Mutating a minibinder against a Mycenaceae ribonuclease H

A helical tryptophan is the most distinctive residue of this site on ribonuclease H from Mycenaceae. Near it lie a second tryptophan, a tyrosine and several charged side chains, bordered by polar loops. The binder has 70 residues and three helices. All structures and effects on binding here are a model's plausible estimates, not measurements.

Target sequence: MPYKLDVWTDGACRGNGKPGAVAGAGAWFSRPMQGSTRWSRQLAQYPVPTNQRAELAGVVLALELAVQRREQLDFDPFFILTIHTDSRYAIGCLRDWIEKWKYNGWYNARGLPVANRDLIEEASDMMDGIKNGGRVDSVWVRREQNVEADRLANEACDKAEQDLRESPDSDSDW

Starting binder: MLFDDFSPEDLDVLINMADFYVDDPENKDGKKLLSIVDKIEDTTDPEEKKKLVAEFEKLFEKVEKEREKR

Predicted starting complex, target first:
Amino acid sequence: MPYKLDVWTDGACRGNGKPGAVAGAGAWFSRPMQGSTRWSRQLAQYPVPTNQRAELAGVVLALELAVQRREQLDFDPFFILTIHTDSRYAIGCLRDWIEKWKYNGWYNARGLPVANRDLIEEASDMMDGIKNGGRVDSVWVRREQNVEADRLANEACDKAEQDLRESPDSDSDW
Amino acid sequence: MLFDDFSPEDLDVLINMADFYVDDPENKDGKKLLSIVDKIEDTTDPEEKKKLVAEFEKLFEKVEKEREKR
Repeated sequence: MPYKLDVWTDGACRGNGKPGAVAGAGAWFSRPMQGSTRWSRQLAQYPVPTNQRAELAGVVLALELAVQRREQLDFDPFFILTIHTDSRYAIGCLRDWIEKWKYNGWYNARGLPVANRDLIEEASDMMDGIKNGGRVDSVWVRREQNVEADRLANEACDKAEQDLRESPDSDSDW
Repeated sequence: MLFDDFSPEDLDVLINMADFYVDDPENKDGKKLLSIVDKIEDTTDPEEKKKLVAEFEKLFEKVEKEREKR
């Protein structure tokens, strides 16, 4: 009997690509992962956050948790992970375009390094691990079908903004 | 619209999106995607840039739909 796990992922970014941007990743699972179906995580401020980096980070978060869950299962069942996202960019990167980049050394048509390689490669490595005795499927969903993941991504952004206001280096003292 | 608040960092994302399709012998629009990126990079007028980004998004959806039919 295969073990099936569904996750909805999303990313959110405020100040997209500009200095001081904050971003968050959200993942909502069909089953509790370590006691919760709801997960979120802030992105680092470098490389500068964008909406598309945040979308990829949502997938990375989901994959980390799925790998951890698979490691906890008895008898090592065939593992089927379905990732739901409203990001055509994330699906394209991980399902289709990565094969070209792996063969060409991660350079794009302009001869420049592929953007977001760090997150794309991290996600791909985890997906490859799951495909050894499992399967990873990607499903595009409309934004209206991705509300819980969107809320989680935005909660991470809210926390990131709060952390910046409370930083000792904030201008609030002056 | 995927890029309501388009930034210079998004240019690299558009290149990623176009890259796979540039040499696809079964889709003639792949090279058009990259040519639009070139125009976006060269444009300084914010309103023209918005129009070009919208043009890219529309063409990309067409290219994706044609690929999914195969």

Initially, the binder's first helix runs from target N16 and G17, past Y89, to W97 and W101. Its second helix offers two acids to target R110, and its third reaches target R88, D96 and W97. Each variant is made from, and compared with, the best design so far, called the parent. Mutations always refer to the binder.

Variant 1. E9Q is predicted to be beneficial. In the first helix, binder E9 rests against target G17 and T50. Glutamine keeps both contacts and adds a hydrogen bond to the G17 backbone. The amide can donate a hydrogen bond where a carboxylate cannot, which plausibly suits this loop. Binder N16 loses its bond to target Y89, but E9Q is carried forward.

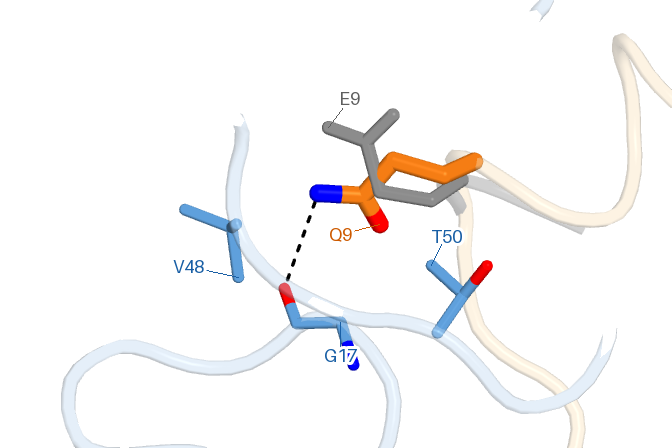
E9Q beside target G17, V48 and T50, with the old side chain gray, the new one orange and target residues blue. Only one of the repeated predictions is pictured each time, with dashes for its possible hydrogen bonds; the text goes by what most predictions agree on, which may be fewer bonds.

Variant 2. D10Y is expected to hurt. Binder D10, in the first helix, hydrogen-bonds to target N16, whereas tyrosine finds no stable partner. The bond from binder Q9 to target G17 also disappears. A bulky ring seems a poor substitute for a small acid at this polar loop.

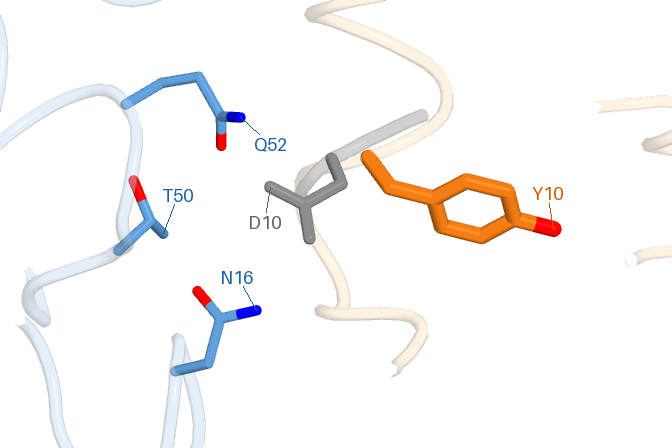
D10Y with target N16, T50 and Q52.

Variant 3. S7D + N16E is computed to be unfavorable. In the binder's opening loop, D7 hydrogen-bonds to target N16, where serine only packed. In the first helix, binder N16 lies against target W101 and bonds to the A115 backbone. Glutamate instead forms a salt bridge with target K100 and bonds to W101 and the A109 backbone. Binder D19, which uses those same partners, loses its W101 bond, so the acids may compete. Neither mutation can be blamed separately.

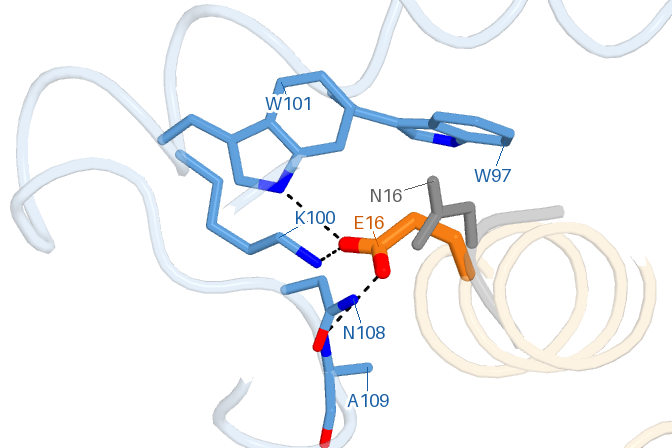
N16E with target W97, K100, W101, N108 and A109, the old binder laid onto the new pose.

Variant 4. For N16L + L34Y, the prediction is strongly deleterious. Binder L16 packs against target W101, V114 and A115, but its hydrocarbon side chain cannot keep the backbone hydrogen bond. In the second helix, Y34 contacts target A109 and bonds to R110, both of which leucine only grazed. The lost polar contact at binder position 16 may outweigh the added packing, though the two effects are not separated.

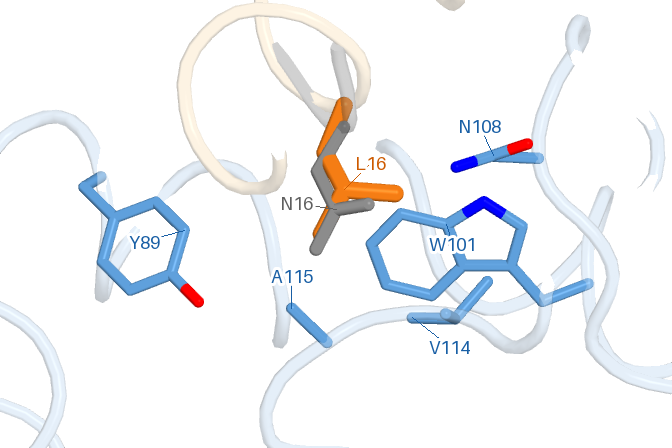
N16L with target Y89, W101, N108, V114 and A115.

Variant 5. F20D is predicted to be deleterious. Binder F20, in the first helix, packs against target W97. Aspartate still touches that tryptophan, but offers a small charged group in place of a broad nonpolar face. Binder Y21 stops packing on W97, and binder E64 loses its salt bridge with target R88 and lies near the like-charged D96.

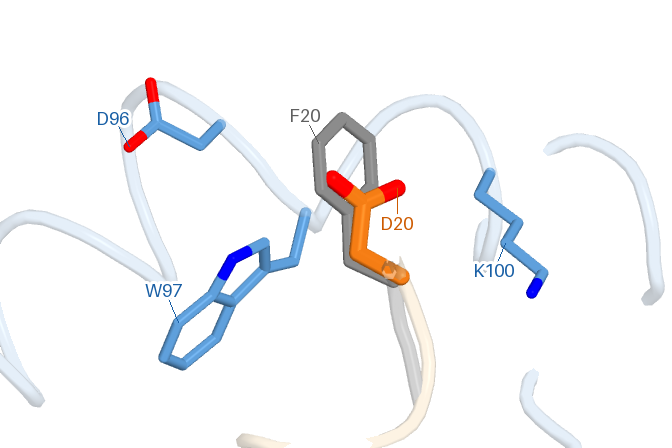
F20D with target D96, W97 and K100.

Variant 6. F20L is expected to hurt badly. Leucine also reaches target W97, yet binder Y21 loses its hydrogen bond there, and binder E68 replaces E64 at target R88. With the aspartate result, this suggests that the flat aromatic ring matters and hydrophobicity alone is insufficient. The contacts do not explain why leucine fares worse than aspartate.

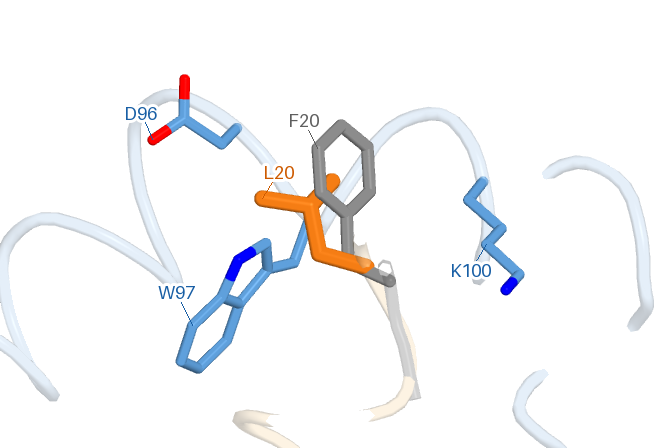
F20L with target D96, W97 and K100.

Variant 7. E41D is predicted to be neutral, so the parent stays. Binder E41, in the second helix, forms a salt bridge with target R110, which the shorter aspartate hardly reaches. This bridge appears dispensable, perhaps because the charge is retained and binder D38 still pairs with the arginine.

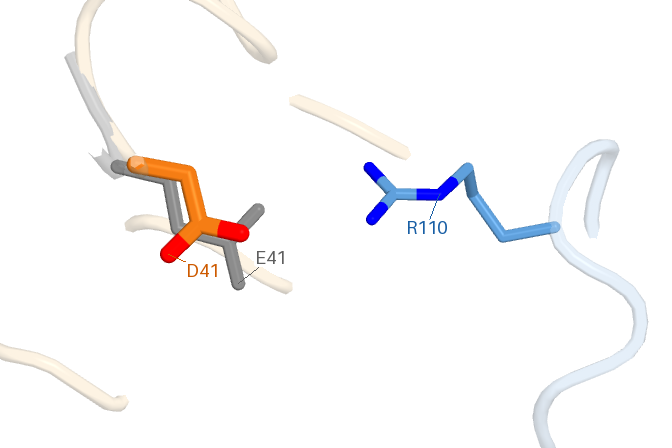
E41D with target R110.

Variant 8. V22L + D38E is computed to be unfavorable. At binder position 22, either side chain only brushes target A109. At binder position 38, lengthening the acid breaks the salt bridge with target R110. That hints that geometry matters as well as charge, but the binder's N-terminus also loses contacts, and neither mutation is isolated.

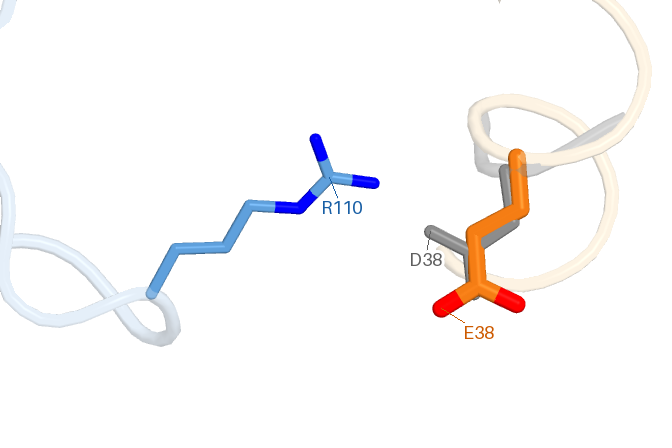
D38E with target R110.

Variant 9. D38L + E41I is predicted to be strongly deleterious. Both salt bridges from the second helix to target R110 vanish, and the nonpolar replacements make little contact with it. Binder Y21 also lets go of target W97. Losing one bridge was tolerated in variant 7, but removing both acids probably leaves the arginine's charge uncompensated.

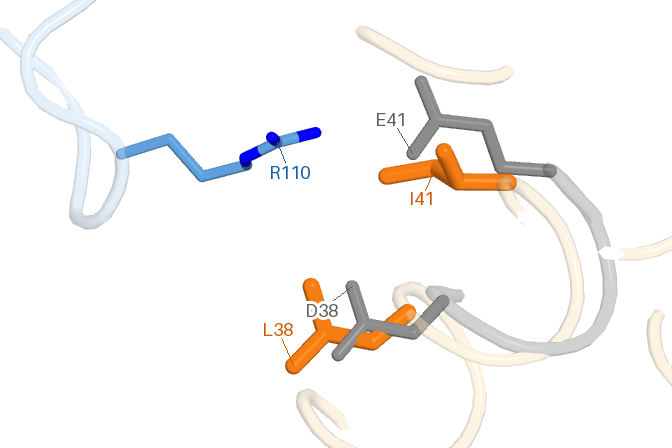
D38L and E41I with target R110.

Variant 10. Q9A + Y21R is expected to hurt considerably. Alanine gives up the hydrogen bond to target G17 and most of the packing against G17 and T50. In the first helix, binder Y21 packs on and bonds to target W97, while arginine holds no lasting contact. Two separate patches are disrupted, so the cost cannot be divided between them.

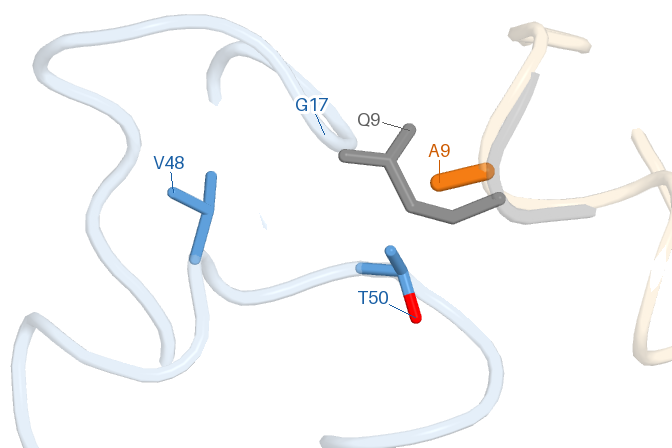
Q9A with target G17, V48 and T50.

Variant 11. I15V comes out neutral in the prediction and is not kept. In the first helix, both isoleucine and valine pack against target N108 and R110. A branched nonpolar side chain one carbon smaller apparently covers this loop about as well.

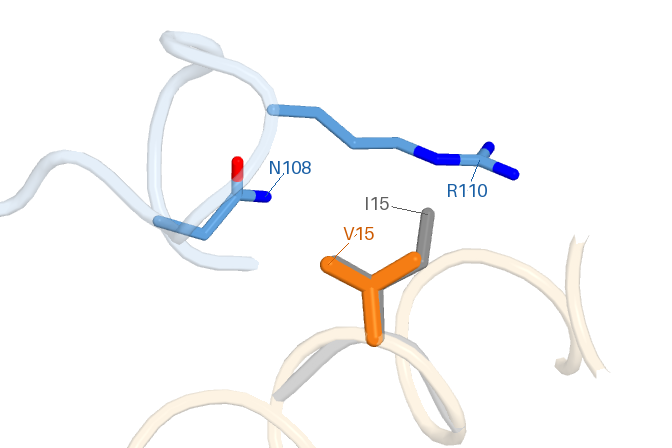
I15V with target N108 and R110.

Variant 12. N16E + D38Q is computed to be unfavorable. This time binder E16 keeps the bond to the target A115 backbone, adds one to Y89 and packs against W101 and V114. Binder Q38 reduces the salt bridge with target R110 to a hydrogen bond, and binder Y21 loses contact with target W97. Glutamate at position 16 has now appeared in two unfavorable pairs, but its own effect is unresolved.

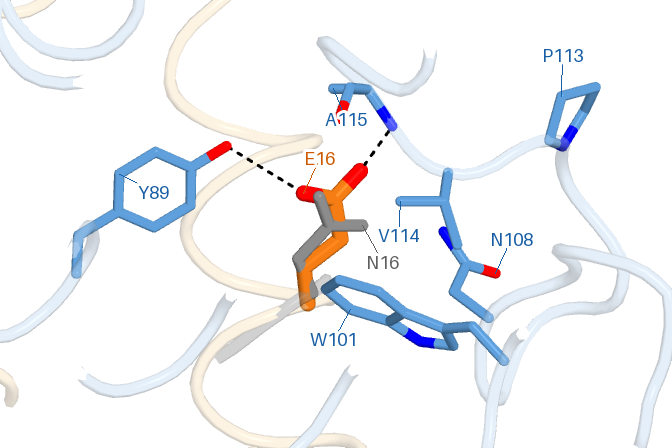
N16E with target Y89, W101, N108, V114 and A115.

Variant 13. D5N is expected neither to help nor to hurt, and the parent is unchanged. This residue in the binder's opening loop bonds to target N16 through its backbone. Asparagine keeps that bond while losing some packing, which suggests that the side chain's charge matters little here.

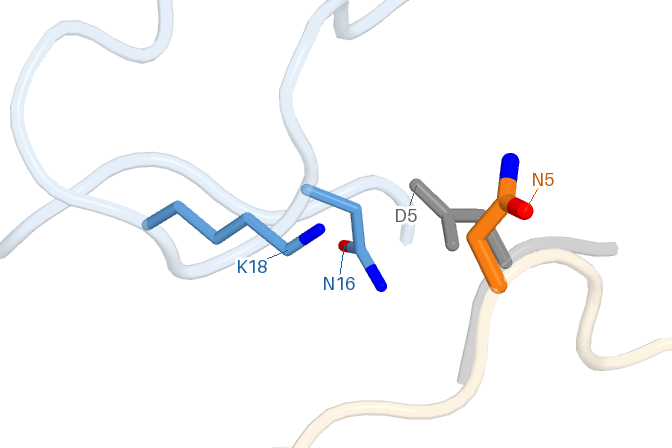
D5N with target N16 and K18.

Variant 14. The prediction for Y21I is strongly deleterious. Isoleucine loses both the packing and the hydrogen bond with target W97, and the third helix loses its salt bridges to target R88 and R95. As with arginine in variant 10, nothing replaces the tyrosine's contacts. Its ring and hydroxyl together probably help seat the binder around the tryptophan.

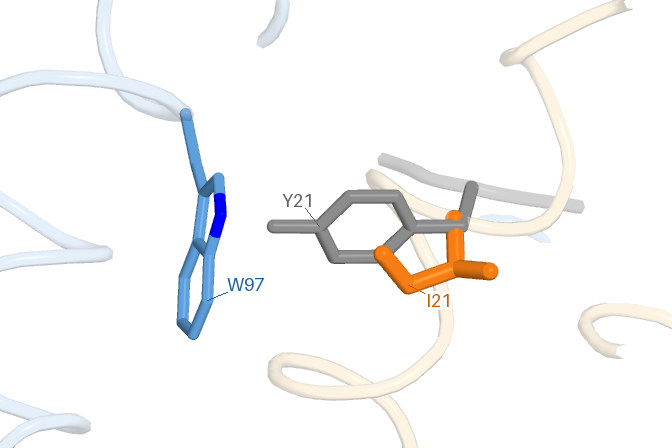
Y21I with target W97.

Variant 15. D10N is computed to be highly unfavorable. Asparagine keeps the hydrogen bond to target N16, and new bonds appear elsewhere, so the contacts do not account for the result. Both replacements of binder D10 remove a negative charge, which may be what this position needs.

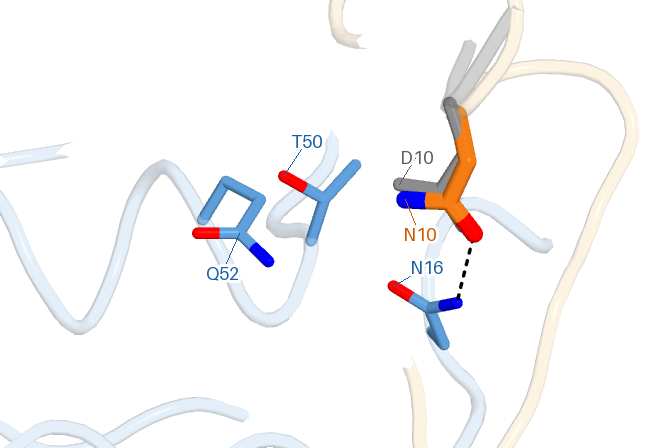
D10N with target N16, T50 and Q52.

Variant 16. S7A + R67Y is expected to help. Alanine packs against target N16 as serine did. In the third helix, binder R67 no longer holds its initial salt bridge with target D96 in the parent, and tyrosine only skims that residue. Elsewhere, binder N16 regains its bond to target Y89, and binder F20 reaches target D96. The direct contacts explain little and neither mutation can take sole credit, but both are carried forward.

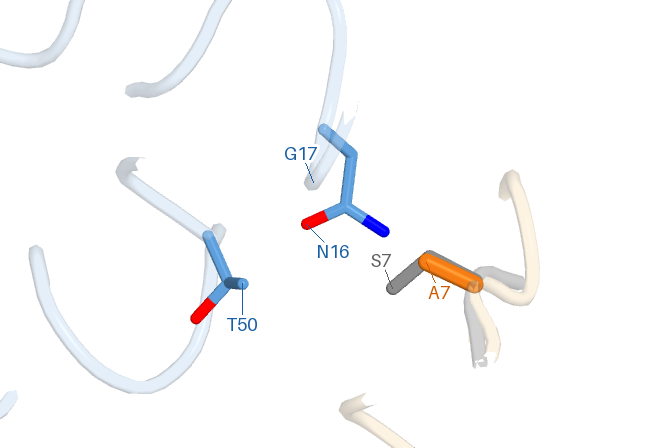
S7A with target N16, G17 and T50.

Variant 17. N16D is predicted to be beneficial and is kept. Aspartate retains the packing on target W101 and the bond to the A115 backbone. It trades the Y89 bond for one to target N108 and adds contact with V114, while binder F20 gains target K100. A short hydrogen-bond acceptor seems to fit this pocket, in keeping with the unfavorable variants carrying nonpolar leucine or longer glutamate.

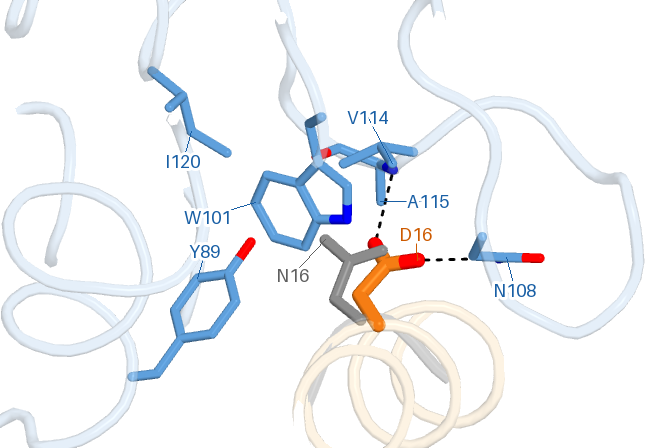
N16D with target Y89, W101, N108, V114 and A115.

The best design overall is variant 17, carrying S7A + E9Q + N16D + R67Y. It is predicted to be far better than the start, and its interface is modelled with confidence.

Final binder: MLFDDFAPQDLDVLIDMADFYVDDPENKDGKKLLSIVDKIEDTTDPEEKKKLVAEFEKLFEKVEKEYEKR

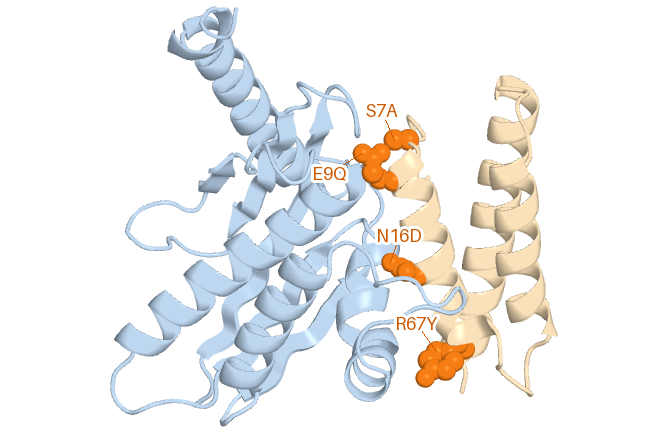
The final complex, with the target pale blue, the binder pale orange and the side chains that differ from the start as orange spheres.

The predictions favor a binder whose first helix carries most of the interface. Target W97 is best met by aromatic side chains, F20 and Y21, with binder M17 and F60 alongside. The pocket formed by target W101, N108, V114 and A115 prefers a short acid at binder position 16. Nearby, binder D19 engages target K100, W101 and A109, though it is never mutated. The loop at target N16 and G17 favors glutamine at binder position 9 and aspartate at 10. Target R110 appears to want an acidic partner, with aspartate at binder position 38 and either acid at 41. Binder E64 and E68 complete the edge by pairing with target R88 and R95.

The model tolerates conservative changes at binder positions 5, 15 and 41. It disfavors replacing either aromatic at 20 or 21 with a nonaromatic residue, removing the charge at 10, and making both partners of target R110 nonpolar. Leucine and glutamate at binder position 16 also look unpromising, although each is seen only alongside another mutation.